Engineer: The target is a DUF2249 domain-containing protein from Vibrio: MVNVTYLDVSELEPPQPMREICNTLATMSKGTVLHVFHRREPVPLYDMLREKYAFQHQQLQESCHHIYIWHLGDVKCEHYVRTALHANDRT

The starting minibinder has 68 residues: QEEEEEEEIEELIIKLIRRVLRAIRRVARHVRERGESEEDVEEYFKDIAVLIRVSIRRIRRKIRRLAR

Structure prediction before any mutation:
């Protein structure tokens, strides 16, 4: 079973979105996917995540970005995210 | 041993530097490809500052453990 934590930072001013994401990741257990709602792509985050977390970015609209973050190697979380992304693409 | 501790700290610092440089390069590429404004660049660097602070906090915690 996969748990999903939703975090909406779309109305926060920089650097608050990054701060909230890092704070949430610090206590995130395996088996959880962090689903982030952001008003822009958090480009600097990706290079800080690479060795510990996997992630996927999806832009749905101009100011509507979704980022999924989960522990690297968590196959159930990876499968969940892949399924979620395909559902969004089949509009 | 002191040499092993120094090497561990150095490795953490080098890793942090590499992550920051990679983040900066990625931002620069993103700005070039998307034509983003100077305000957008400033916001990205504010984000990078947060990530550096988080990494420094982890390094300080490691140094305290090694100082035992």
């Amino acid at each position: 079973m996969v748990n999903v934590t939703y975090l909406d930072v779309s109305e926060l001013e920089p650097p608050q979105p990054m701060r909230e994401i890092c704070n949430t990741l610090a206590t995130m257990s395996k088996g959880t996917v962090l689903h982030v709602f952001h008003r822009r792509e958090p480009v600097p985050l990706y290079d800080m995540l690479r060795e510990k977390y996997a992630f996927q970015h999806q832009q749905l609209q101009e100011s509507c970005h979704h980022i999924y973050i989960w522990h690297l190697g968590d196959v159930k979380c990876e499968h969940y995210v892949r399924t979620a992304l395909h559902a969004n693409d089949r509009t | 041993q002191e040499e092993e501790e120094e090497e561990e700290i150095e490795e953490l610092i080098i890793k942090l530097i590499r992550r920051v440089l990679r983040a900066i390069r990625r931002v620069a590429r993103h700005v070039r490809e998307r034509g983003e404004s100077e305000e957008d660049v400033e916001e990205y660097f504010k984000d990078i500052a947060v990530l550096i602070r988080v990494s420094i906090r982890r390094i300080r915690r490691k140094i305290r453990r090694l100082a035992r």

Where do they meet?

Analyst: Two binder helices cover a hydrophobic patch formed by target P14, P15, M18, V43, P44 and M48, bordered by charged residues including R40, E41, D47 and R50. All structures and binding outcomes here are computed, not measured.

Engineer: How does R19→I + R22→N + Y44→V + D47→N look for binding?

Analyst: Binder R19 pairs with target E51, and R22 lies against target D47. Binder Y44 hydrogen-bonds to the target's E41 backbone, and binder D47 touches target M18 and P44. The prediction is poor: binding deteriorates sharply. No reliable pose emerges, so the cause is unclear.

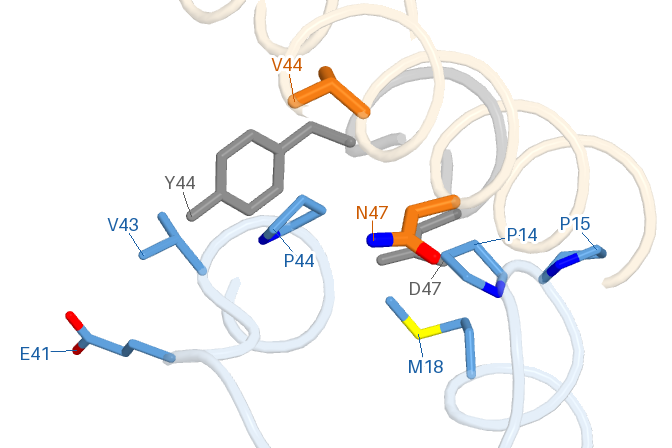
Binder D47→N + Y44→V, old side chains gray and new orange, with target residues including M18, E41 and P44 in blue. Each close-up shows one of several predicted models, with close polar atoms joined by dashes; only those that persist from model to model count as bonds in the text.

Engineer: How does R19→T + R22→N + Y44→F + L51→M alter recognition of the target?

Analyst: Alongside the same arginines and tyrosine, this changes binder L51, which nestles among target M18, P44, L45 and M48. Predicted recognition worsens. The binder's placement is uncertain, and this variant alone cannot single out a mutation.

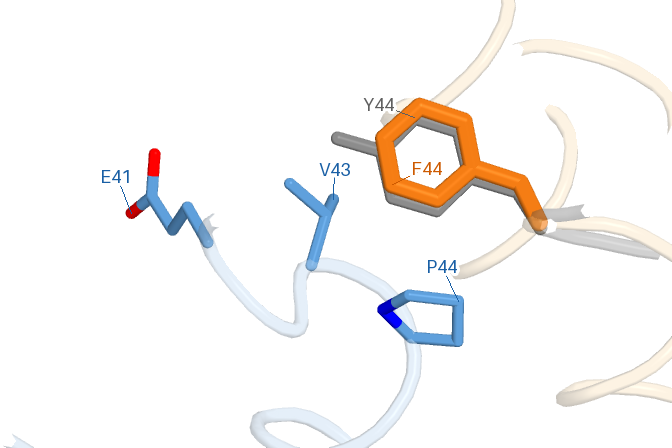
Binder Y44→F beside target E41, V43 and P44.

Engineer: What's the likely effect of E43→M + Y44→I + V50→K?

Analyst: Binder E43 forms a salt bridge with target R40, Y44 covers target V43 and P44, and V50 touches target P15, M18 and R19. Likely a large loss in binding, with no dependable pose. Removing the salt bridge and putting lysine near target R19 may both cost something.

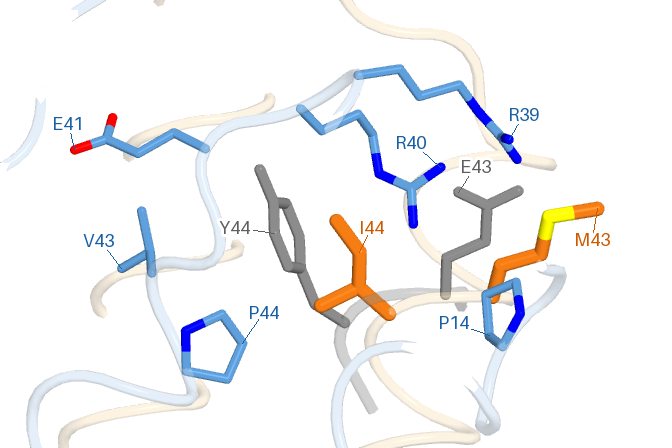
Binder Y44→I + E43→M near target P14, R40, E41 and V43.

Engineer: Would L51→M alone bind weaker than the starting design, or stronger?

Analyst: That leucine sits between target M18 and M48. Weaker, the prediction says. The new contacts are unresolved, but flexible methionine may fit this hydrophobic spot less well than a branched side chain.

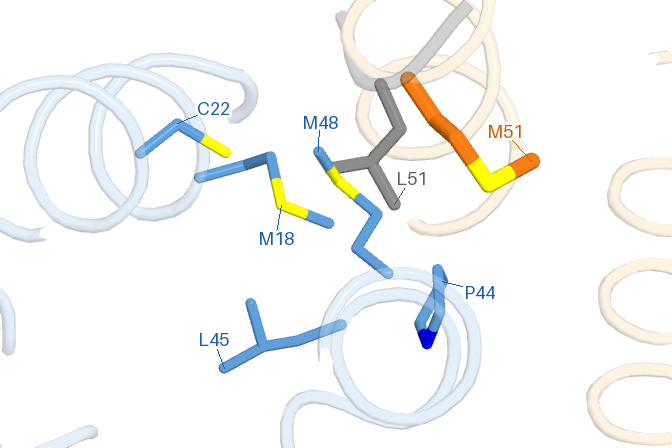
Binder L51→M among target M18, P44, L45 and M48.

Engineer: Rate Y44→F alone: helps, hurts, or neutral?

Analyst: The tyrosine rests on target V43 and P44 while bonding to the E41 backbone. The mutation hurts predicted binding and leaves no trustworthy pose. Phenylalanine lacks only the hydroxyl, which suggests that the hydrogen bond matters.

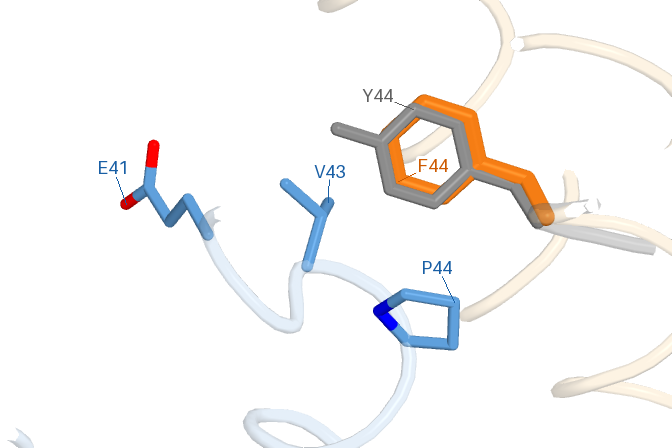
Binder Y44→F with target E41, V43 and P44.

Engineer: Would R22→S + E43→D + Y44→Q + V50→F disrupt binding?

Analyst: Binder R22 sits by target D47 and the similarly charged R50. Binder E43, Y44 and V50 meet target R40, E41 and M18, respectively. No, predicted binding is enhanced, and this variant becomes the reference on which mutations are made.

Binder S22 hydrogen-bonds to target D47, and D43 makes a backbone hydrogen bond with target R40. Binder Q44 bonds to target R40 and the backbone of E41 and V43, while F50 covers target P15, M18 and R19. Richer hydrogen bonding and less charge repulsion may explain the gain, though no mutation is isolated.

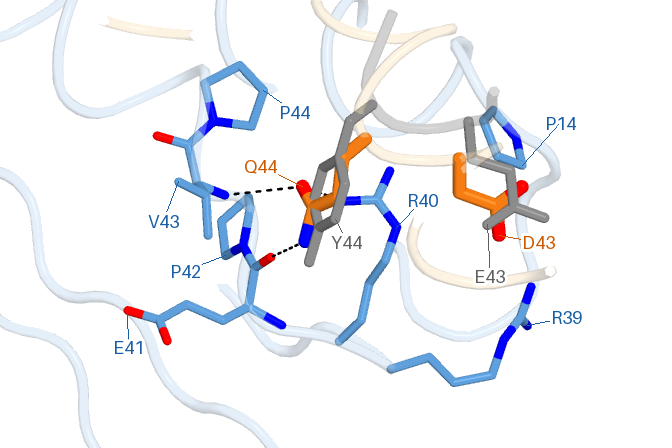
Binder Y44→Q + E43→D by target P14, R40, E41 and V43.

Engineer: How does S22→K + H30→K + D40→Y + D47→V look?

Analyst: Binder S22 bonds to target D47, and H30 touches target E41 and V43. Binder D40 and D47 both meet target R40, the latter through a salt bridge. Poor; modelled binding deteriorates greatly, without a clear docking position. Stripping two acids from around that arginine plausibly contributes.

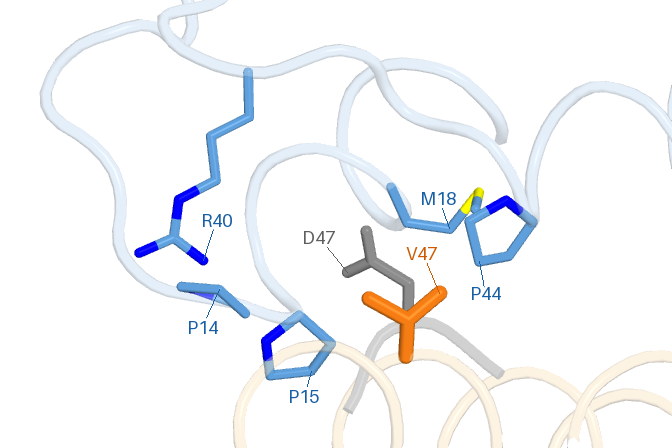
Binder D47→V near target M18, R40 and P44.

Engineer: How does R19→Y + R26→S + V27→I alter recognition?

Analyst: Binder R19 pairs with target E51, R26 pairs with target D47 close to target R50, and V27 touches target V43 and P44. Predicted recognition improves, making this the reference. Binder Y19 bonds to the target's P44 backbone and lies on its D47 and M48. Binder S26 bonds to target D47, and I27 meets target V43. Added packing and less positive charge near target R50 could both help.

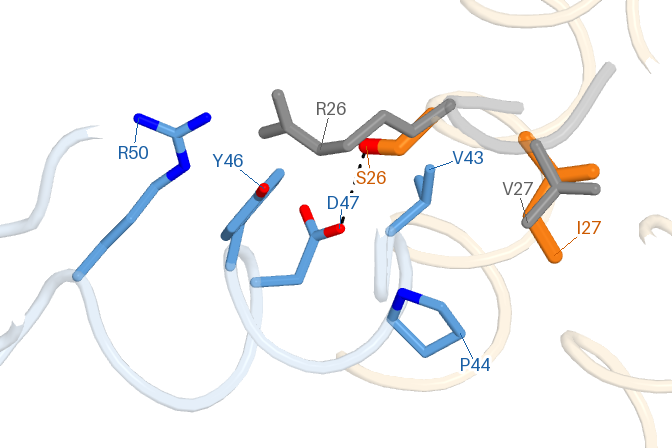
Binder R26→S + V27→I facing target V43, P44, D47 and R50.

Engineer: What's the likely effect of A23→G + D40→S + D43→E + D47→F?

Analyst: Binder A23 grazes target P44 and D47, and all three aspartates contact target R40. A large loss in binding is expected, and no convincing pose appears. Glycine may loosen the helix, while phenylalanine cannot keep the salt bridge.

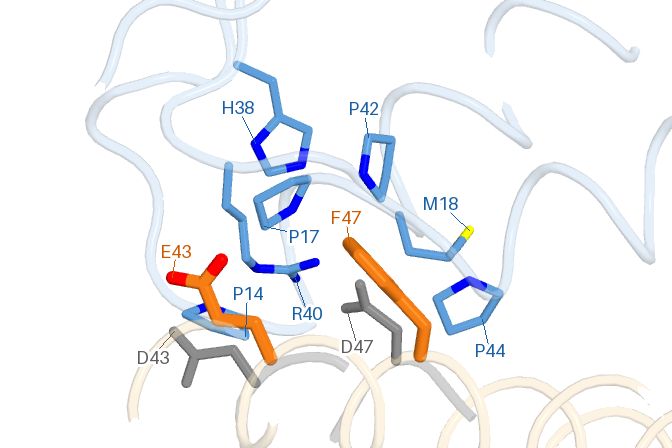
Binder D47→F + D43→E, laid onto the earlier design's pose, near target P14, M18, R40 and P44.

Engineer: Would L51→I bind weaker than the reference, or stronger?

Analyst: Binder L51 now touches target M18 and M48. Stronger, by prediction, so it is carried forward. Isoleucine keeps only the M18 contact, while binder A23 settles against target D47 and S22 gains a bond to target R50. Its shape may seat the helices better, but the local contacts don't explain the gain.

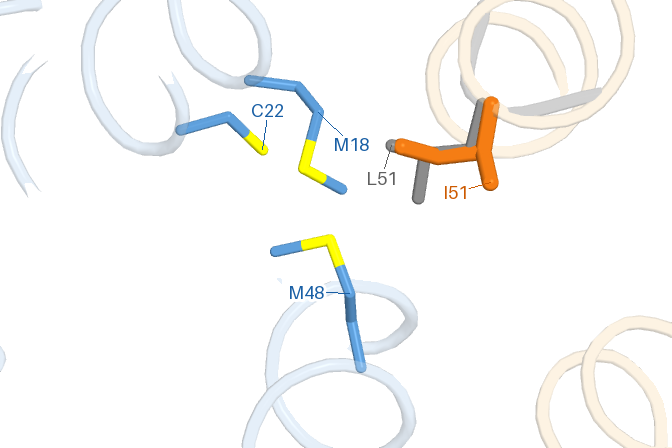
Binder L51→I beside target M18, C22 and M48.

Engineer: Rate K15→S + K46→R + I51→L: helps, hurts, or neutral?

Analyst: Binder K15 has no lasting contact, K46 touches target P14, and I51 touches target M18. It hurts computed binding. Binder S15 stays unengaged, R46 keeps target P14, and L51 regains target M48. Given the preceding variant, returning to leucine is the likeliest cause.

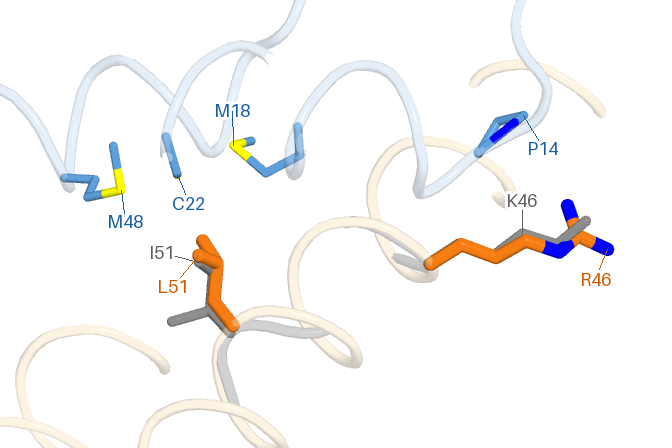
Binder I51→L + K46→R with target P14, M18 and M48.

Engineer: Would S26→T + R34→H + D40→L + R53→K disrupt binding?

Analyst: Binder S26 bonds to target D47 and D40 meets target R40, while the two binder arginines only brush the surface. Yes, binding is predicted to suffer. Binder T26 keeps the bond and adds target V43, and L40 still touches target R40. However, binder A23 leaves target P44 and D43 loses its backbone bond to target R40, suggesting a poorer overall fit.

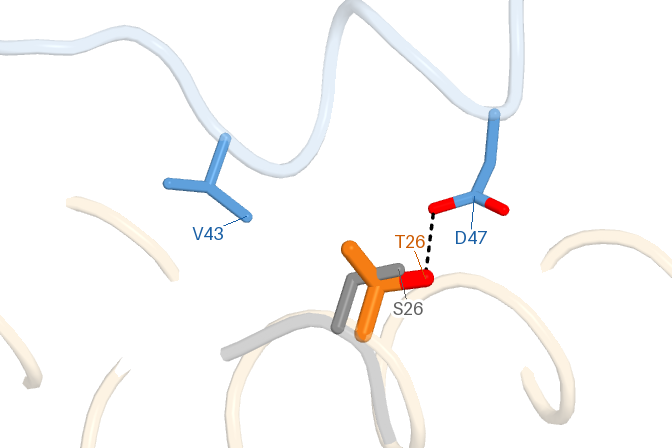
Binder S26→T next to target V43 and D47.

Engineer: How does Y19→R look for binding?

Analyst: The tyrosine bonds to the target's P44 backbone and covers its D47 and M48. Poor; predicted binding deteriorates. Arginine merely skims those last two residues, so the ring's packing and the hydrogen bond probably earn tyrosine its place.

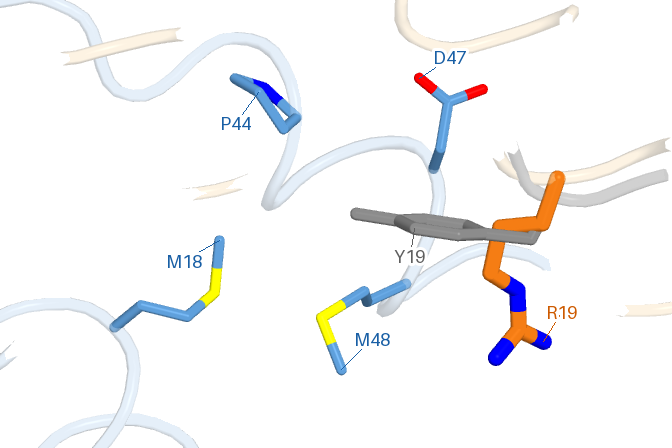
Binder Y19→R near target P44, D47 and M48.

Engineer: How does H30→Q alter recognition?

Analyst: The histidine leans on target E41 and V43. Modelled recognition worsens. Glutamine hydrogen-bonds to target E41 and still touches V43, but binder I27 loses its own contact with that valine. The packing around the ring may be worth more than an extra bond.

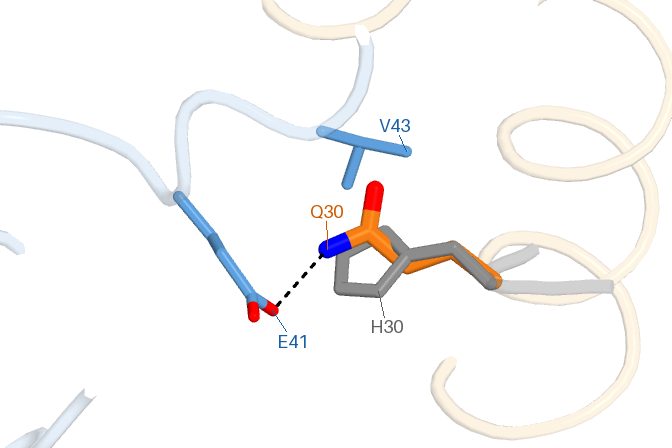
Binder H30→Q beside target E41 and V43.

Engineer: What's the likely effect of S26→A + D40→E + Q44→H + I51→L?

Analyst: Binder S26 bonds to target D47, D40 touches target R40, Q44 bonds to target R40, E41 and V43, and I51 meets target M18. A large loss in binding is predicted. Binder A26 and H44 lack those hydrogen bonds, E40 disengages, and L51 again reaches target M48. The missing bonds probably compound the cost of leucine.

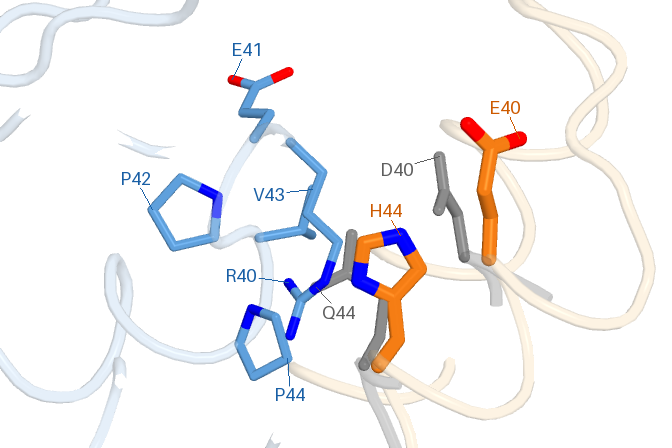
Binder Q44→H + D40→E by target R40, E41, V43 and P44.

Engineer: Would K15→S alone bind weaker or stronger?

Analyst: This lysine has no steady partner on the target. Probably neither; predicted binding is roughly equal, and the reference stays. Serine finds no partner either. The bond from binder S22 to target R50 disappears, so it seems dispensable.

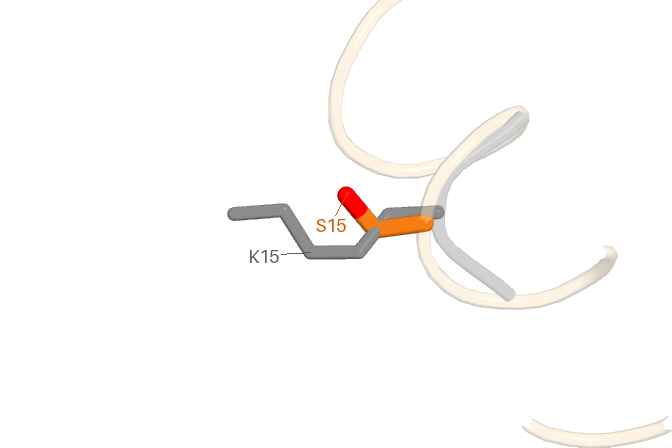
Binder K15→S, with no target residue close enough to draw.

Engineer: Rate A23→S + R34→I + D40→S + R53→K.

Analyst: Binder A23 sits against target P44 and D47, D40 meets target R40, and both binder arginines make glancing contacts. It hurts predicted binding badly. None of the replacements holds a contact, binder S26 loses its bond to target D47, and I27 leaves target P44. A polar serine may unsettle alanine's snug site, though the other mutations could contribute.

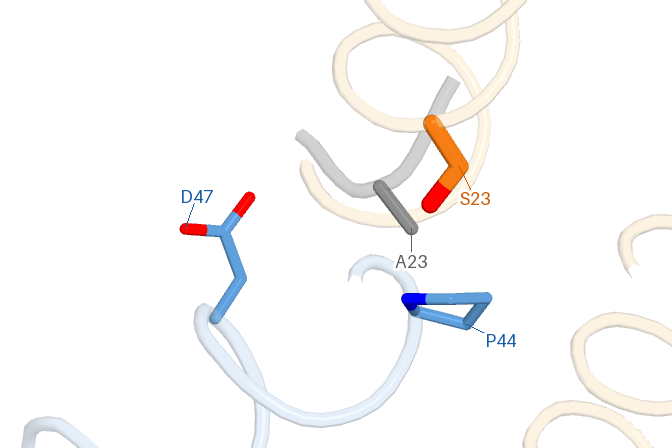
Binder A23→S facing target P44 and D47.

Engineer: Which design comes out best overall?

Analyst: The one carrying R19→Y + R22→S + R26→S + V27→I + E43→D + Y44→Q + V50→F + L51→I. It has a confidently modelled interface and is predicted to bind far better than the start: QEEEEEEEIEELIIKLIRYVLSAIRSIARHVRERGESEEDVEDQFKDIAFIIRVSIRRIRRKIRRLAR

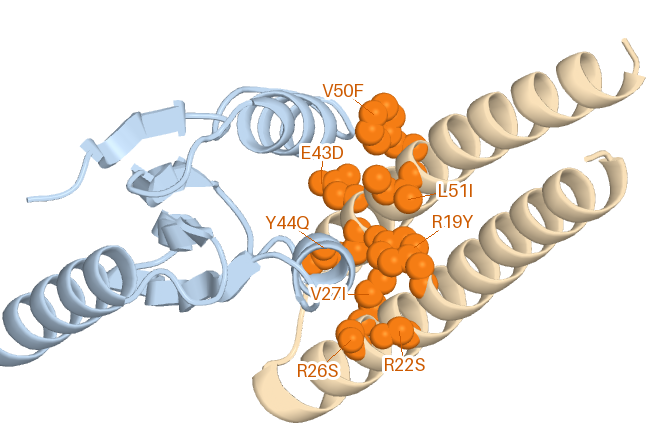
The final complex, target pale blue and binder pale orange, with side chains that differ from the start as orange spheres.

Engineer: What does this target want from a binder?

Analyst: On the first helix, the predictions favor tyrosine at 19, reaching the target's P44 backbone, and small hydrogen-bonding serines at 22 and 26 around target D47. Binder A23, I27 and H30 supply close packing over target V43 and P44.

On the second helix, they favor glutamine at 44 for bonding to the target backbone, and aspartates at 40, 43 and 47 around target R40. Hydrophobic binder I48 covers target P44, while F50 and I51 cover target M18.

Single mutations support the preferences at binder positions 19, 30 and 51, and a hydrogen-bonding group at 44; the rest is inferred from combinations and contacts. The predictions argue against purely hydrophobic residues at 44, methionine or leucine at 51, arginine at 19 and glutamine at 30. More tentatively, they discourage putting positive charge near target R50 or removing the acids around target R40.